Researcher: The target is a CFEM domain-containing extracellular membrane protein from Zymoseptoria tritici: MHLKNYLLVAAATVLGAVDARARVRCESALTPDATMRTVCWPNGGYTDLNDGKNCCIGDGHVGDFFKKCAAQKHGKIVGIQPNTCP

The starting design is a 78-residue minibinder: SKEELEKYMKLIEEAIKEIEEKLKRVKVPESRLAFFNSIVNNYREEKAKGDLSENEAQGALLGLKAFMKIVEAEEKAQ

Backbone model:
């Protein structure tokens, strides 16, 4: 049993514990702000600081985002970039 | 339309099967599997309830295609 090996494993475990977030975008008949309030934020997502039309949402919530987007008038998914949000 | 929805569903089922077969051979980080599982679980739930819309199916297919690119990148790295 080597202390060095435990430290390497522990470091890898800590890095692997960071939540992964996808960058997803819904367009609908709502304004971009209303779309974010209705589709993104209720599902635990947050607004992408680089482009306010994108939602940064946990990978485990992407399905809920798709469902909520499709429920909006003319709601359509127009962008998906897995694991690209902090 | 019914025809477009059935087209998406067929493509989704094919994509799921292809991804699941590759996952038997390709190690993908568990955090990335949450993305795939979220899409598949929602698709199957909505389909079973008869609530799956064309736009929801279109989104699921886009997500599966994006995930397939991740799996292919991991396969190339291994």

How does it sit?

Modeller: Every structure and binding effect here is a prediction, and none of these binders has been made or assayed. The binder uses its second and third helices. Its Phe35 and Ile39 pack around target Val62, its Ser38 and Asn42 hydrogen-bond to the backbone where a target helix begins, and its Glu46 pairs with target Lys67. The third helix runs past target Gly75, Lys76, Ile80 and Pro82. Each mutant is compared with the template, the best design so far.

Researcher: Take binder Asn42 to Ala and Asn55 to Ser. The asparagines hydrogen-bond to the backbone of target Gly63 and Gly75, respectively.

Modeller: The pair is predicted to be neutral, so the template stays. Ser55 keeps its bond and touches target Ala70. Ala42 only packs on target Gly63, suggesting that hydrogen bond is dispensable.

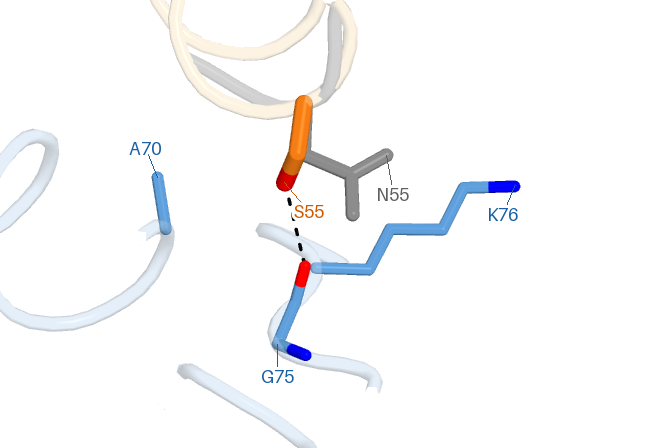
Binder Asn55 to Ser near target Ala70, Gly75 and Lys76, with the old side chain gray, the new orange and target residues blue. The close-ups each come from a single predicted structure, whose polar contacts are dashed; a bond that most other predictions lack is treated as absent in the text.

Researcher: What about binder Glu56 to Tyr and Ala66 to Gln? Glu56 lies against target Lys67 and Ala70, and Ala66 against target Pro82.

Modeller: Predicted affinity hardly moves, and neither is kept. Tyr56 meets target Phe66 and Lys67, while Gln66 adds target Ile80. The effects may be small or may cancel.

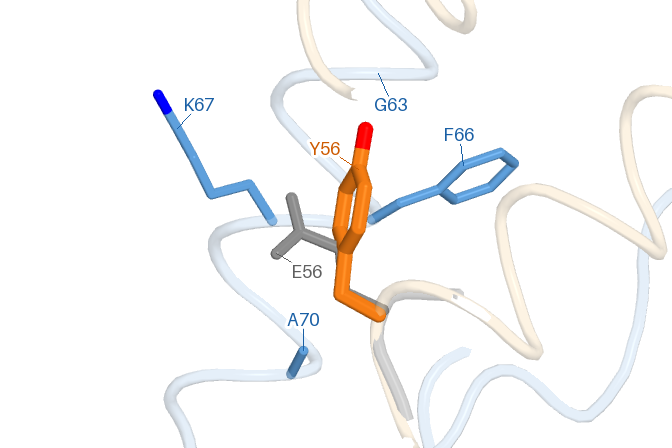
Binder Glu56 to Tyr beside target Phe66, Lys67 and Ala70.

Researcher: And binder Asn42 to Asp alone, at that bond to target Gly63?

Modeller: Predicted affinity falls sharply, and no reliable binding arrangement emerges. Since alanine was tolerated, the likely trouble is negative charge near target Asp64.

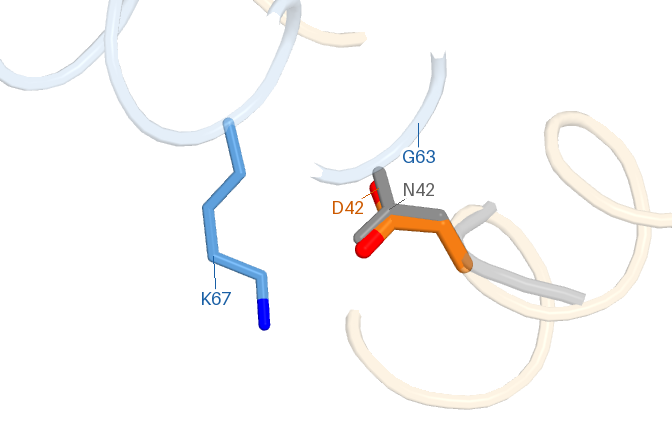
Binder Asn42 to Asp near target Gly63 and Lys67.

Researcher: Suppose Asn42 to Asp comes with binder Ala34 to Lys. Ala34 just grazes target Asp59 and Gly60.

Modeller: This is predicted to be strongly deleterious, with the docking uncertain. A lysine near target Asp59 might seem complementary, but it does not rescue Asp42.

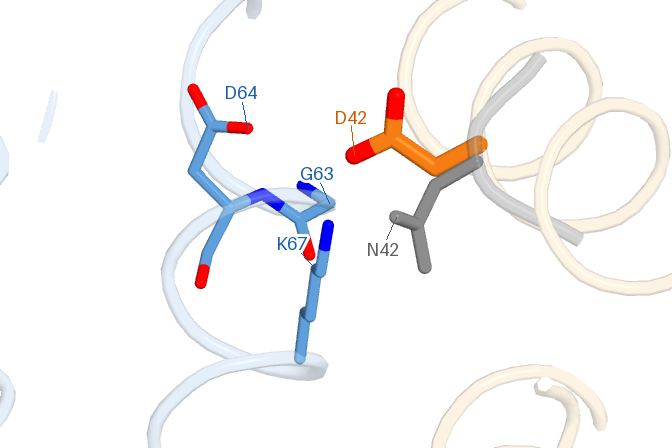
Binder Asn42 to Asp with target Gly63, Asp64 and Lys67.

Researcher: Binder Gln58 rests on target Lys76. What does Gln58 to Phe do?

Modeller: The predicted effect is negative. The ring touches the same lysine, so contacts don't explain it; a polar side chain may better suit that charged neighbour.

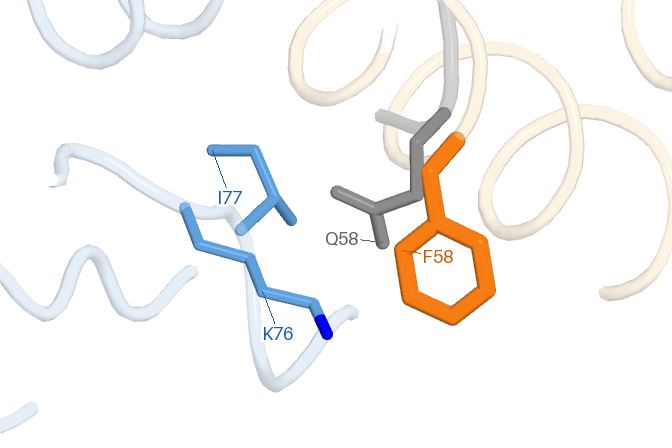
Binder Gln58 to Phe beside target Lys76 and Ile77.

Researcher: Next, binder Ala60 to Thr and Leu62 to Gln. Ala60 brushes target Phe66, and Leu62 packs against target Ile80.

Modeller: Predicted affinity rises, and both changes enter the template. Thr60 remains marginal, while Gln62 packs on target Ile77 and hydrogen-bonds to its backbone. Satisfying an exposed strand edge plausibly helps, though the pair shares the credit.

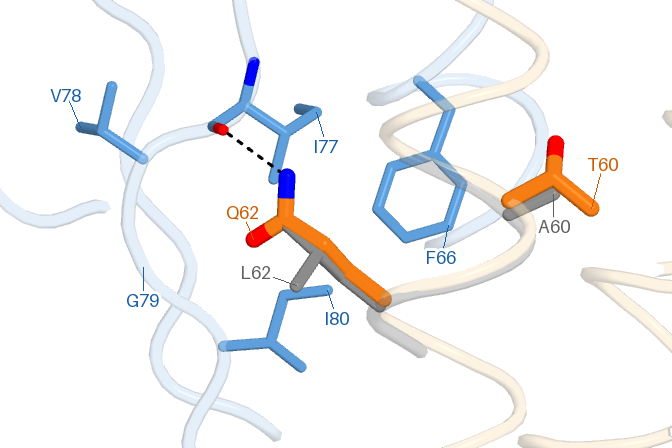
Binder Leu62 to Gln and Ala60 to Thr near target Phe66, Ile77 and Ile80.

Researcher: How about Ala66 to Thr, where the binder meets target Pro82?

Modeller: Predicted affinity falls steeply, although Thr66 still touches that proline. Glutamine was tolerated in an earlier pair, so size alone seems an unlikely cause. Threonine's branching near the backbone may fit this helical site poorly.

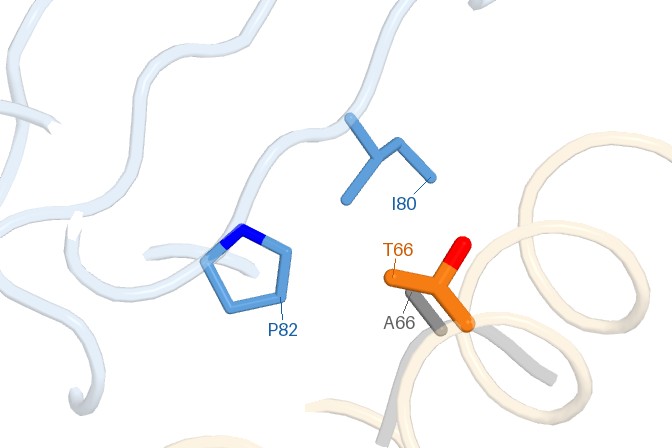
Binder Ala66 to Thr beside target Ile80 and Pro82.

Researcher: Consider binder Glu30 to Lys and Gly63 to Pro. Glu30 has no lasting target contact, and the glycine skims target Ile80.

Modeller: The predicted effect is strongly negative, leaving no dependable placement. Proline probably disrupts the third helix, but Lys30 could contribute.

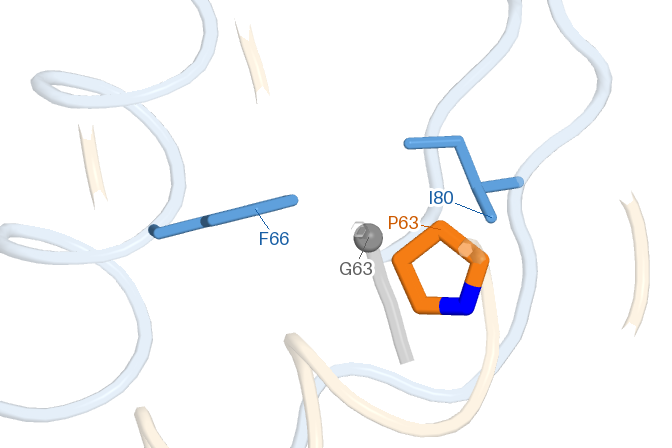
Binder Gly63 to Pro near target Phe66 and Ile80.

Researcher: And binder Ala34 to Glu with Ser38 to Met? Ala34 borders target Asp59, while Ser38 hydrogen-bonds to the backbone of target Gly60, Val62 and Gly63.

Modeller: That is predicted to be severely deleterious, and the complex cannot be modelled confidently. Methionine lacks the hydroxyl and needs more room, while glutamate may repel target Asp59. Either could be responsible.

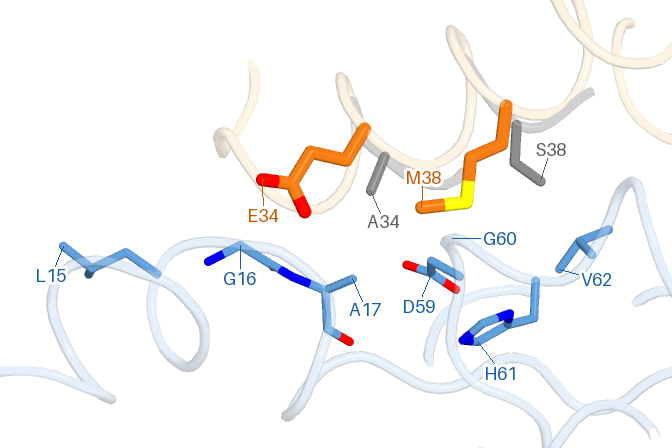
Binder Ser38 to Met and Ala34 to Glu, laid onto the template's pose, near target Asp59, Gly60 and Val62.

Researcher: What of binder Ser38 to Thr and Asn42 to Gln, both at backbone bonds around target Gly63?

Modeller: Predicted affinity falls a long way, with no trustworthy pose. The polar groups survive but each residue gains a carbon, suggesting little spare room for at least one.

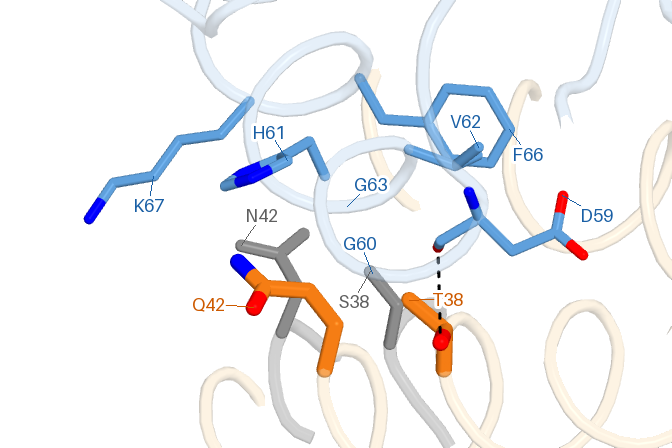
Binder Ser38 to Thr and Asn42 to Gln along target Gly60, Val62 and Gly63.

Researcher: Take binder Gln62 to Tyr and Gly63 to Val. The glutamine bonds to target Ile77, and the glycine sits close to target Ile80.

Modeller: The predicted effect is heavily negative, and the binder's position is unresolved. The amide is gone, and the added bulk may hold the helix off the target.

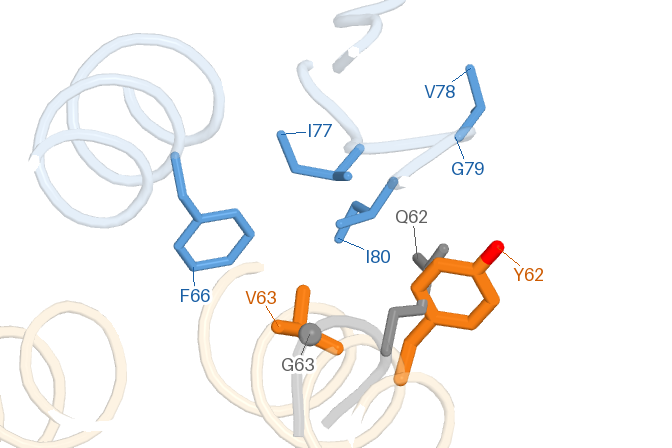
Binder Gln62 to Tyr and Gly63 to Val near target Phe66, Ile77 and Ile80.

Researcher: Now binder Ile39 to Leu and Gln62 to Gly. Ile39 contacts target Val62 and Phe66, while Gln62 holds target Ile77.

Modeller: Predicted affinity falls. Leu39 keeps the phenylalanine but loses the valine, and binder Gly62 gives up the backbone bond. Both losses may matter.

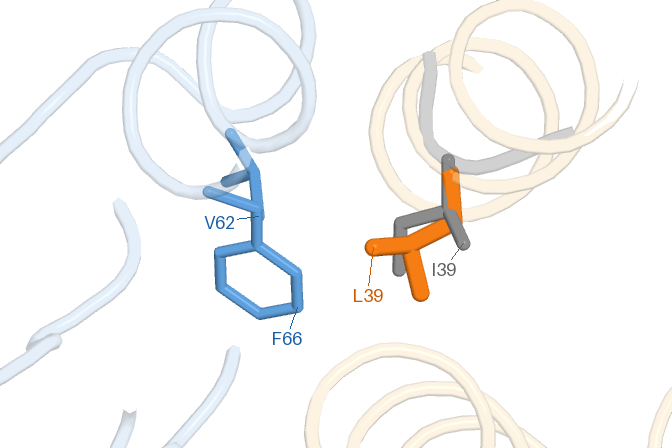
Binder Ile39 to Leu beside target Val62 and Phe66.

Researcher: Binder Thr60 only brushes target Phe66. What about Thr60 to Leu?

Modeller: It is predicted to be deleterious, so threonine stays. Leucine scarcely reaches the ring either, and binder Glu46 regains its salt bridge to target Lys67, so the contacts leave this unexplained.

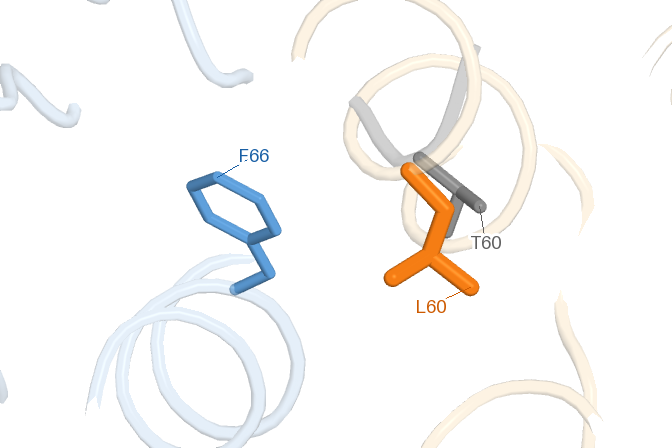
Binder Thr60 to Leu near target Phe66.

Researcher: And binder Glu56 to Phe? In this template the glutamate touches target Ala70.

Modeller: The predicted effect is positive, and Phe56 joins the template. Its ring covers target Phe66, Lys67 and Ala70, probably burying nonpolar surface. Binder Asn42 switches its bonding to target Asp64 and Lys67, and the Glu46 salt bridge forms. Tyrosine reached similar residues in a neutral pair, but with another change and another template.

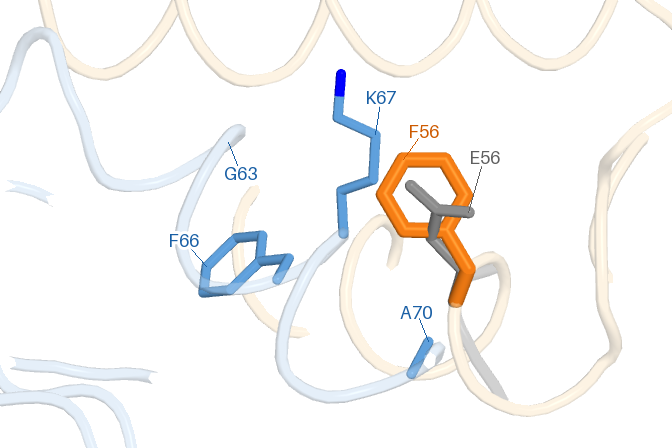
Binder Glu56 to Phe against target Phe66, Lys67 and Ala70.

Researcher: What about binder Phe56 to Leu, at that patch, with Gly63 to Ala? The glycine lightly touches target Phe66 and Ile80.

Modeller: Predicted affinity falls sharply, so the template stands. Leu56 misses target Lys67, and binder Asn42 loses its new bonds. Ala63 presses on target Phe66 and Ile80, perhaps wedging the surfaces apart, though the two effects cannot be separated.

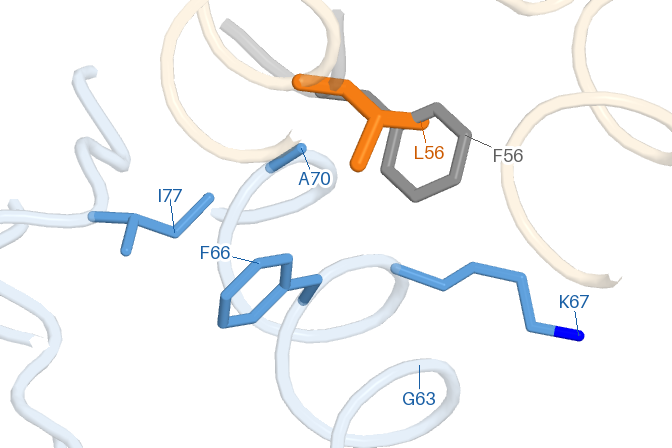
Binder Phe56 to Leu near target Phe66, Lys67 and Ala70.

Researcher: Then binder Glu74 to Ile and Lys76 to Arg, neither in steady contact with the target?

Modeller: Together they are predicted to be beneficial, and both are kept. The new residues also make no steady contact, so the interface offers no explanation. An effect on the binder's own helix is possible.

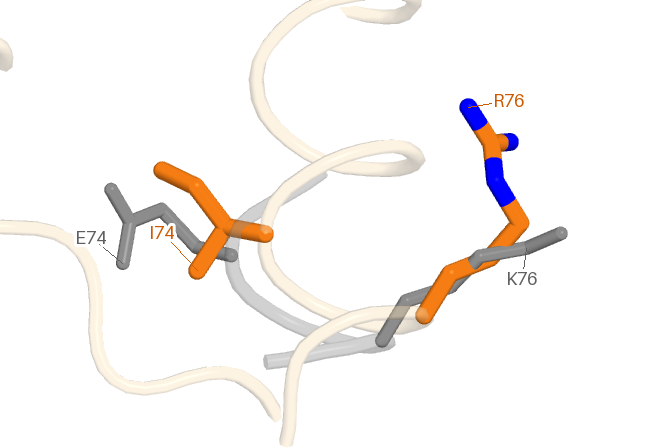
Binder Glu74 to Ile and Lys76 to Arg, with no target residue close enough to draw.

Researcher: Which design comes out best?

Modeller: That mutant, carrying Phe56, Thr60, Gln62, Ile74 and Arg76. Its interface is modelled confidently, and its predicted affinity is far above the start's. Its sequence is: SKEELEKYMKLIEEAIKEIEEKLKRVKVPESRLAFFNSIVNNYREEKAKGDLSENFAQGTLQGLKAFMKIVEAIERAQ

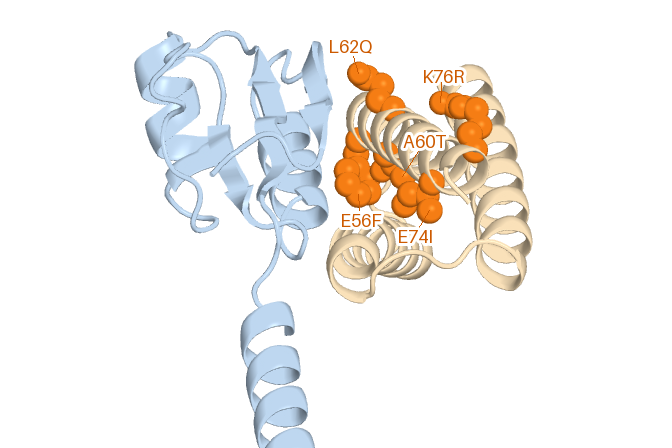
The final complex, with the target pale blue, the binder pale orange and side chains differing from the start as orange spheres.

Researcher: So what does this target want?

Modeller: The predictions favor nonpolar packing framed by well-placed polar groups. Binder Phe35 and Ile39 cover the area around target Val62, Phe56 lies over target Phe66 and Lys67, and Ala66 and Ile70 meet target Pro82. Binder Ser38 supplies a compact hydroxyl for the backbone near target Gly60, and Gln62 an amide for the backbone of target Ile77. Binder Asn42 and Glu46 engage target Lys67, and Asn55 bonds to target Gly75, though Ala42 with Ser55 is tolerated.

On the binder, the predictions disfavor Asp42, Phe58, Leu60 and Thr66. They also favor keeping Ser38 and Gly63 small, although every unfavorable replacement of either came with a second change.